Client: The target is an aldo/keto reductase from Pseudomonadota: SNHTPSQLAMLHRRLPLVTNQIELSPLQMGALGDGTLDQCTDLGLRPMIWSPLGGGRLFTSDDEQARRVREVLQALATQHGVSVATVAYAWILRHPSRPLPIAGSSRVEAMREAVAALDLRLAAEDWYRVWQASMGHEVA

The starting minibinder is: MALKIEFKKGKYKLTIILDNEENELYLIVEKDGKIIIKDLKELLKLSKNGEEVFEKALEKMEKVLS

The two are predicted to dock like this:
């Protein structure tokens, strides 16, 4: 299209995004505690989130953290009639900083799982269950 | 809530930002690295949720493939 550069510029103007992408997932929660998400909010920027599914670790890793988190995500997935991936995206989406996760794949079903999360609002209690499972201890 | 979709199939790449609180979103379709841009306002008017928007965008991309 001969309008390509101006249309891309309009997209960036409508959605003021952090130029650095922030890692956040049910398996990598450093951003919750290091002030990064609060800084985005203070600056009026939405944090863009990479590796929302832990780079596949959420589904395949045998470590103790991954097993704890997957168990909670699976219970919530069963409760809501959705996939584990959908719950993981919904968990990210619930955070008050209004994060924008990036879902990239060549699988249509993976994209459908991400899109389904827009219609799933986890209860606060369930959001904290995932957080506690990830940390392996009670959270404040 | 908002989500960025980056779906790749063959020579095509579909990029959408879906925001269930906004009335307007962009669809960017690329073929061999060249951007084909579609106006998504009509799709959003016909759909009440992000899944329907995604499926209609995918359908439009498949029509370009044919």
């Amino acid at each position: 299209s001969n309008h390509t550069p101006s249309q891309l510029a309009m997209l960036h103007r409508r959605l003021p995004l952090v130029t650095n992408q922030i890692e956040l997932s049910p398996l990598q929660m450093g951003a919750l505690g290091d002030g990064t998400l609060d800084q985005c909010t203070d600056l009026g920027l939405r944090p863009m989130i990479w590796s929302p599914l832990g780079g596949g670790r959420l589904f395949t890793s045998d470590d103790e953290q991954a097993r704890r988190v997957r168990e909670v995500l699976q219970a919530l997935a069963t409760q809501h009639g959705v996939s584990v991936a959908t719950v993981a995206y919904a968990w990210i989406l619930r955070h008050p900083s209004r994060p924008l996760p990036i879902a990239g794949s060549s699988r249509v079903e993976a994209m459908r799982e991400a899109v389904a999360a827009l219609d799933l609002r986890l209860a606060a209690e369930d959001w904290y269950r995932v957080w506690q499972a990830s940390m392996g201890h009670e959270v404040a | 809530m908002a989500l960025k979709i980056e779906f790749k199939k063959g020579k095509y790449k579909l990029t959408i930002i879906l925001d269930n609180e906004e009335n307007e979103l962009y669809l960017i379709v690329e073929k061999d690295g060249k951007i084909i841009i579609k106006d998504l306002k009509e799709l959003l008017k016909l759909s009440k949720n992000g899944e329907e928007v995604f499926e209609k965008a995918l359908e439009k991309m498949e029509k370009v493939l044919s």

Consultant: All structures and outcomes here are computed, not measured, so real binding may differ.

Client: What is the expected outcome of Met1Leu?

Consultant: Binding is likely comparable to the start, which remains the baseline. In the binder's opening loop, leucine rests against the target's Leu93 and Leu118 much as methionine does.

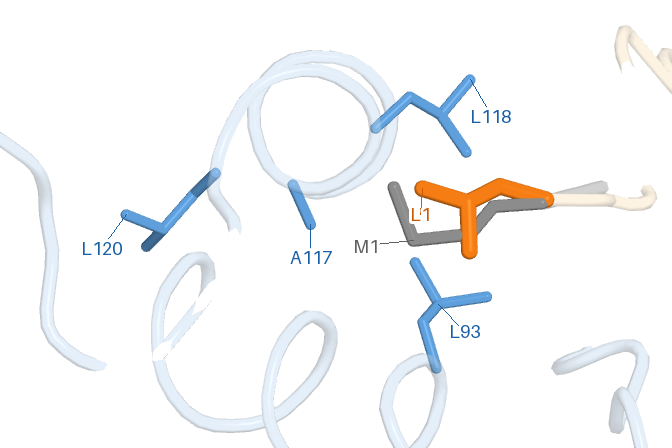
Met1Leu, with the old side chain gray, the new one orange, and target residues including Leu93 and Leu118 blue. Here and below, any dashes link polar atoms that lie close in one sampled model; the text follows the consensus of the predictions, so the two can differ.

Client: If the binder carries Lys8Leu, does binding get stronger?

Consultant: No, it is predicted to stay about the same. This first-strand position hydrogen-bonds to target Ser105 backbone to backbone, which either residue can do.

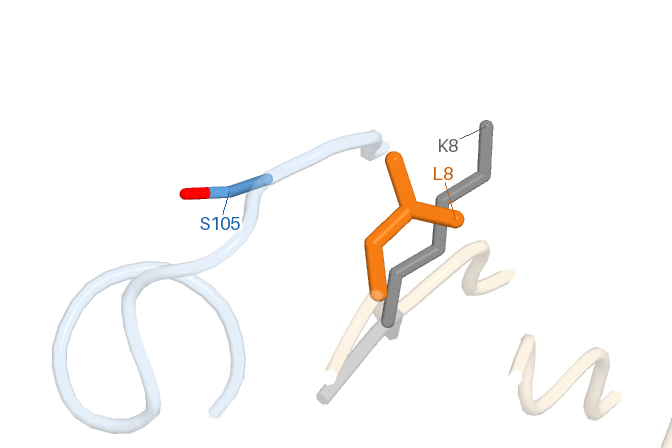
Lys8Leu beside target Ser105.

Client: Would I regret ordering Met1Arg?

Consultant: No, predicted binding improves, and this becomes the baseline. Arginine keeps the contact with target Leu93 and adds hydrogen bonds to the backbone of Ala90, Leu118 and Leu120. Methionine's side chain cannot donate such bonds, and they seem to outweigh the like charge of nearby target Arg121.

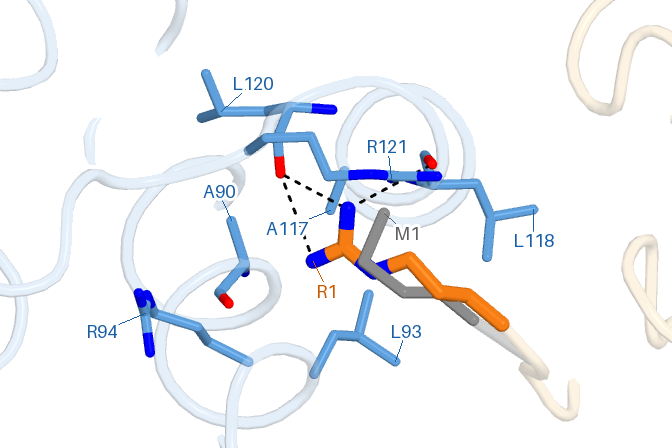
Met1Arg among target Ala90, Leu93, Leu118, Leu120 and Arg121.

Client: Does Ile5Leu weaken or strengthen binding?

Consultant: It weakens predicted binding. Both side chains reach from the first strand to target Met111 and Val115, so those contacts don't explain it. Isoleucine's branching may suit the strand better, and binder Arg1's hydrogen bonds also shift.

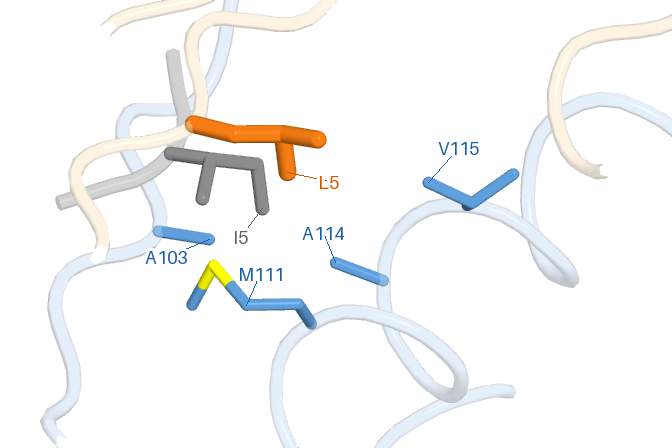
Ile5Leu near target Met111 and Val115.

Client: Is Glu6Trp/Ile28Leu/Glu51Tyr a favourable change?

Consultant: No, it is modelled as unfavourable. Tryptophan keeps the backbone bonds to target Ala103 and Ser105 but touches Gly104 instead of Ile102. Binder Leu28 only grazes the target, while Tyr51 trades contact with target Ala116 for a hydrogen bond to Asp119. No single mutation can be blamed.

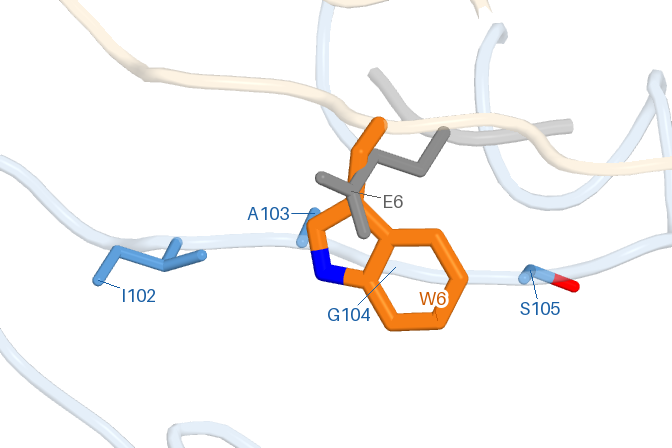
Glu6Trp alongside target Ile102, Ala103, Gly104 and Ser105.

Client: What should I expect from Met61Phe?

Consultant: Likely improved binding, so it joins the baseline. Neither residue at this second-helix position makes steady contact with the target. The benefit may be indirect, perhaps through packing within the binder.

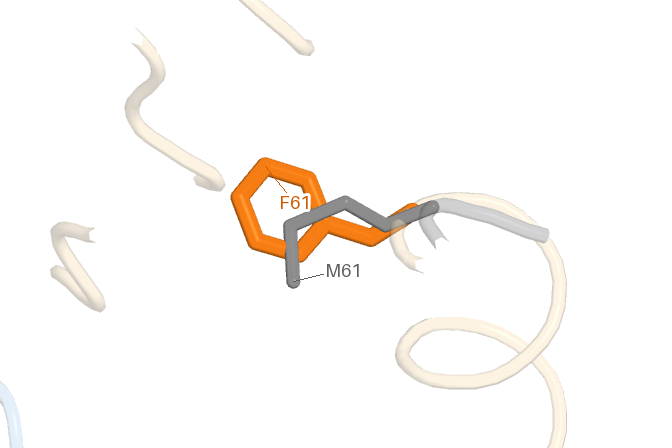
Met61Phe, with no target residue close enough to draw.

Client: Would Lys4Ile make binding stronger?

Consultant: No, the prediction is about level, and the baseline stands. Isoleucine preserves the first strand's backbone bonds to target Pro101 and Ala103 and its contacts with Met48 and Ile102. Reaching target Leu100 as well brings no evident gain.

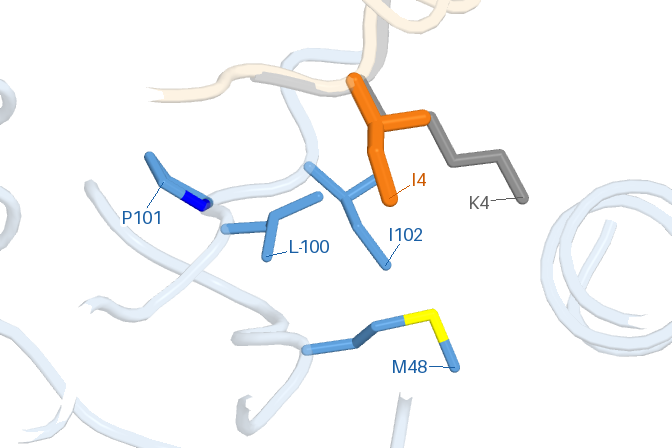
Lys4Ile near target Met48, Leu100 and Ile102.

Client: Is Glu24Leu a mutation I'd regret?

Consultant: Not really; expected binding is unchanged, as is the baseline. This third-strand position loses its salt bridge to target Arg14 while still touching Leu15, suggesting that bridge is dispensable.

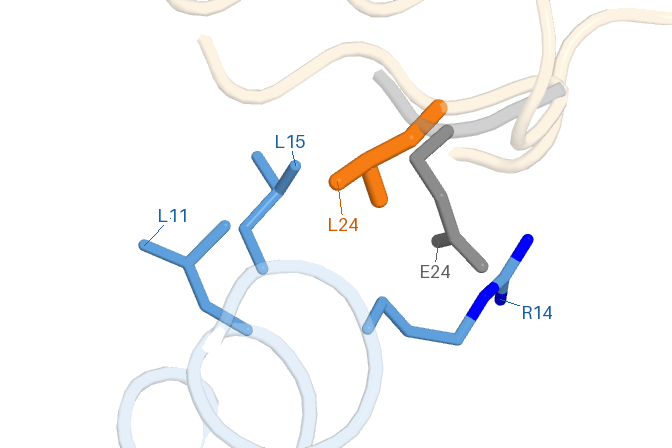
Glu24Leu beside target Arg14 and Leu15.

Client: Does Phe54Glu strengthen binding or weaken it?

Consultant: It weakens it greatly in the prediction. Phenylalanine, on the second helix, lies against target Met111, Arg112 and Val115. Glutamate forms a salt bridge with Arg112 but gives up both hydrophobic neighbours, apparently a poor exchange.

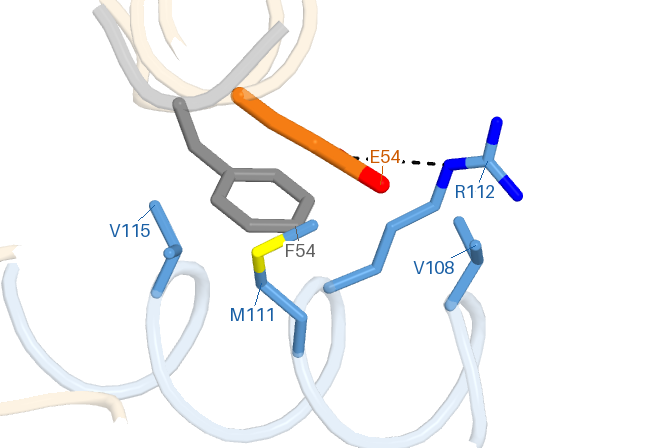
Phe54Glu facing target Met111, Arg112 and Val115.

Client: Could you say whether Glu55Gln is favourable?

Consultant: It is predicted to be unfavourable. The second helix's salt bridge from this position to target Arg112 becomes a hydrogen bond. The charge probably matters here, even though binder Glu51 picks up a bridge to the same arginine.

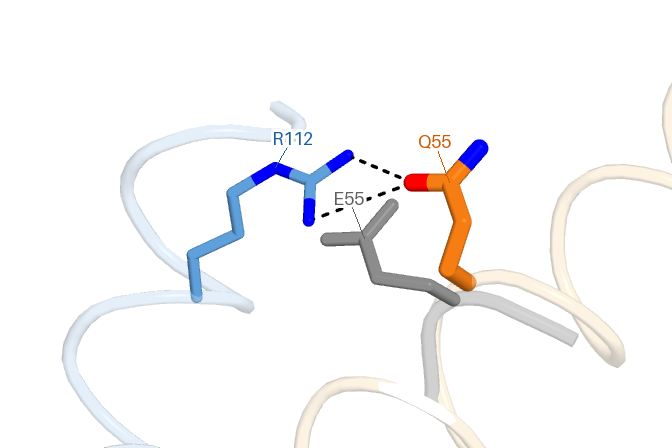
Glu55Gln beside target Arg112.

Client: How does the candidate Lys4Ile/Lys41Asp/Gly50Ala compare with the baseline?

Consultant: Binding is likely improved, and all three mutations carry forward. In a binder loop, Asp41 replaces a like-charge encounter with target Arg14 with a salt bridge. Binder Ile4 again adds target Leu100, and Ala50 brushes target Val115 and Leu118. Since Lys4Ile alone is neutral, the charge reversal is a plausible explanation, but no candidate isolates it.

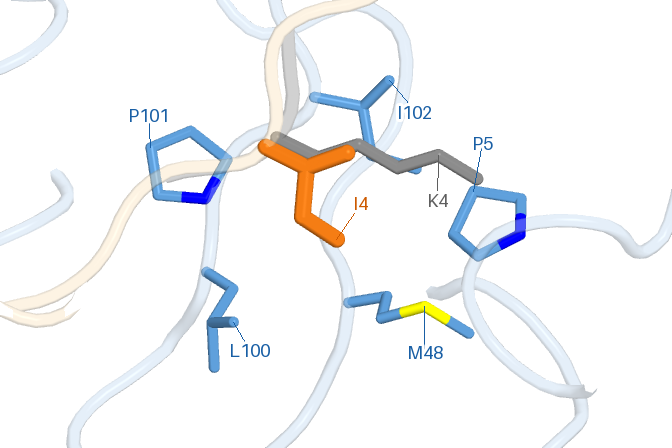
Lys4Ile in the combined candidate, near target Met48, Leu100 and Ile102.

Client: If the binder carries Arg1Met, does it bind more strongly?

Consultant: No, it is expected to bind far more weakly. Methionine still touches target Leu93 and Leu118, but the hydrogen bonds this baseline makes to the backbone of Ala117 and Leu120 disappear. That supports the idea that arginine's polar tip is what counts.

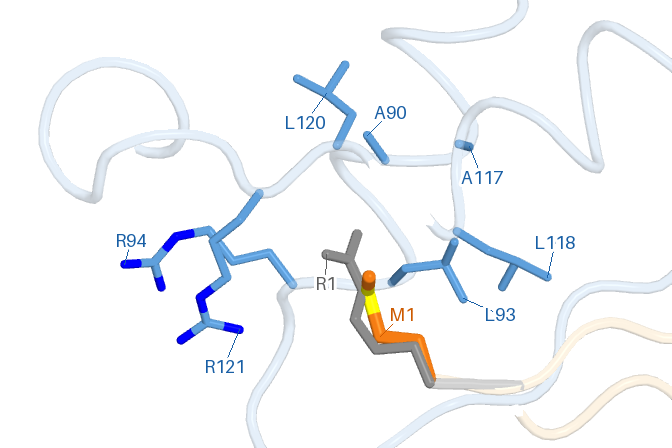
Arg1Met among target Leu93, Ala117, Leu118 and Leu120.

Client: Would I regret choosing Phe54Tyr?

Consultant: Probably; predicted binding gets much worse. The ring keeps target Met111 but loses Arg112 and Val115. The added hydroxyl may be too polar or bulky for this patch, which also takes glutamate poorly.

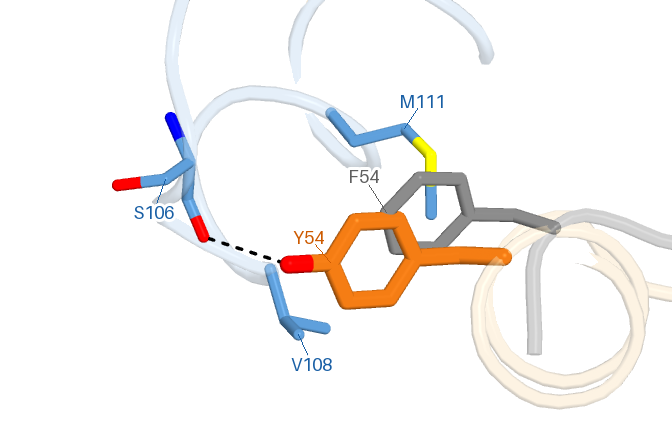
Phe54Tyr, with the old binder laid onto the new pose, near target Ser106, Val108 and Met111.

Client: Does Leu3Tyr/Thr15Leu/Leu58Gln weaken or strengthen binding?

Consultant: It sharply weakens predicted binding. In the baseline, Leu3 nestles among target Pro101, Ala114, Val115 and Leu118, Thr15 skims target Leu8, and Leu58 meets target Val108. This candidate cannot be placed reliably, so its contacts are unknown. Disrupted hydrophobic packing is a reasonable guess.

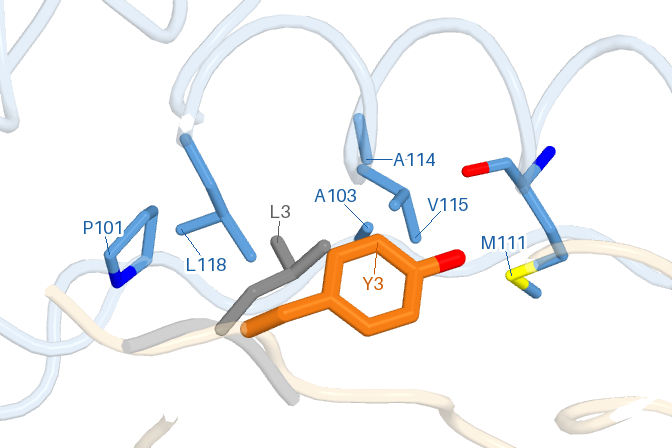
Leu3Tyr with target Pro101, Ala114, Val115 and Leu118.

Client: Is Asp19Gln/Tyr26Val/Glu51Ser favourable for binding?

Consultant: No, the prediction is unfavourable. On the second strand, Gln19 loses aspartate's salt bridge to target Arg46. Binder position 26 moves from target Leu8 and His12 to Leu11 and Arg14, and binder Ser51 scarcely reaches target Val115. Any of these could contribute.

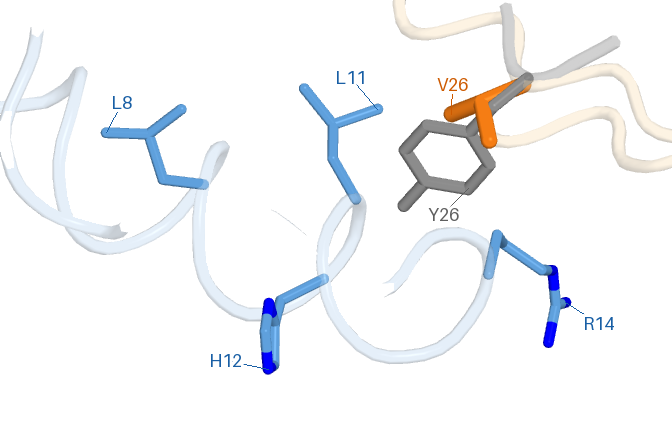
Tyr26Val near target Leu8, Leu11, His12 and Arg14.

Client: What is the expected result of Glu55Leu?

Consultant: Binding is likely to be severely impaired. Leucine loses the salt bridge to target Arg112 and makes no lasting contact in its place. Glutamine retains a hydrogen bond there, which may explain its milder setback.

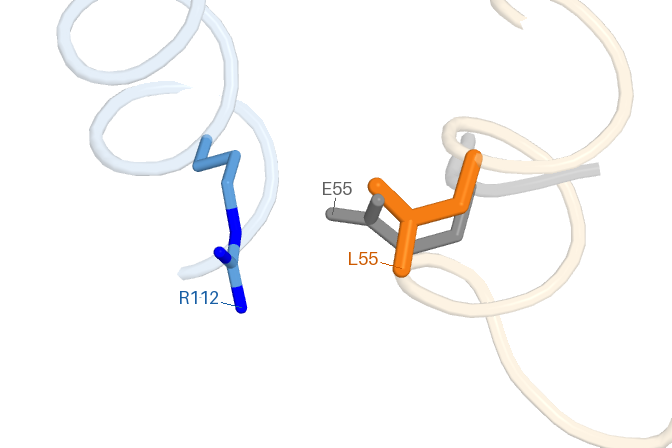
Glu55Leu beside target Arg112.

Client: Would binding get stronger with Phe7Trp/Leu18Ile/Tyr26Arg?

Consultant: No, it is predicted to become much weaker. On the first strand, Trp7 gains a hydrogen bond to target Ser106's backbone and contact with Met111, but loses Ser105 and Arg107. Binder Ile18 keeps target Leu118. Binder Arg26 leaves target Leu8 and His12 for Met10 and Arg14, where like charges may repel. The mutations' effects cannot be separated.

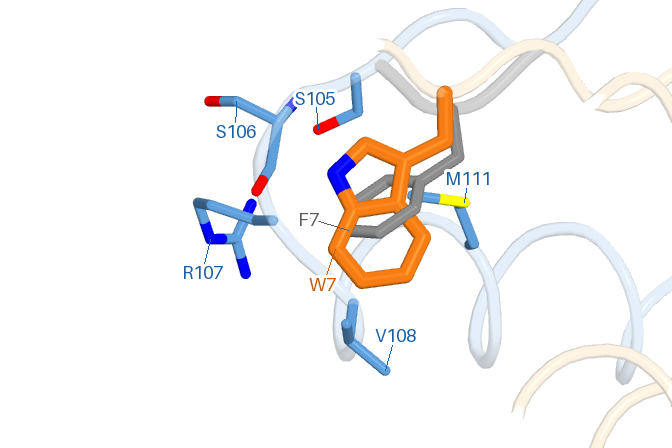
Phe7Trp near target Ser105, Ser106, Arg107, Val108 and Met111.

Client: Which design comes out best overall?

Consultant: The one carrying Met1Arg/Lys4Ile/Lys41Asp/Gly50Ala/Met61Phe, which is predicted to bind far better than the start, with a confidently modelled interface.

Its sequence is: RALIIEFKKGKYKLTIILDNEENELYLIVEKDGKIIIKDLDELLKLSKNAEEVFEKALEKFEKVLS

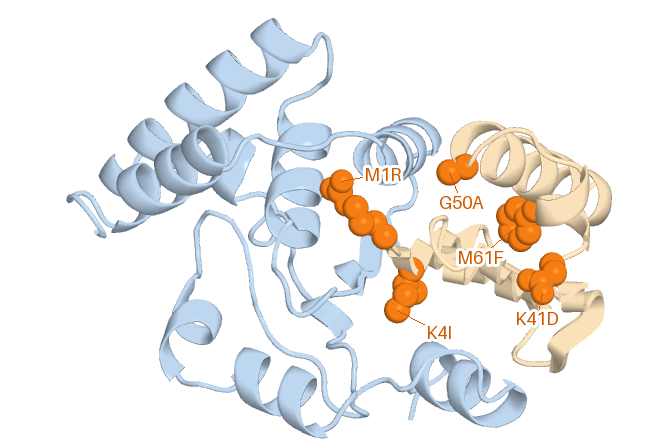
The final complex, with the target pale blue, the binder pale orange and side chains that differ from the start as orange spheres.

Client: What does this target want from a binder?

Consultant: The predictions favour a first strand that pairs with the backbone of target Pro101, Ala103 and Ser105 through binder positions 4 and 6. Side chains at 4 and 8 have some latitude. Alongside, hydrophobic binder residues Leu3, Ile5, Phe7, Phe54 and Leu58 cover the target surface from Val108 to Leu118. Single mutations support isoleucine at 5 and especially phenylalanine at 54.

Around that patch, they favour arginine at binder position 1 to hydrogen-bond with the target backbone, and glutamate at 55 to pair with target Arg112. Phenylalanine at 61 seems to help indirectly. Aspartate at 41 complements target Arg14, though its support comes only from a combination.

They argue against polar groups at 54, removing the charge at 55 and returning to methionine at 1. Positive charge near target Arg14 is also suspect. Even swaps as conservative as Ile5Leu and Phe54Tyr cost predicted binding.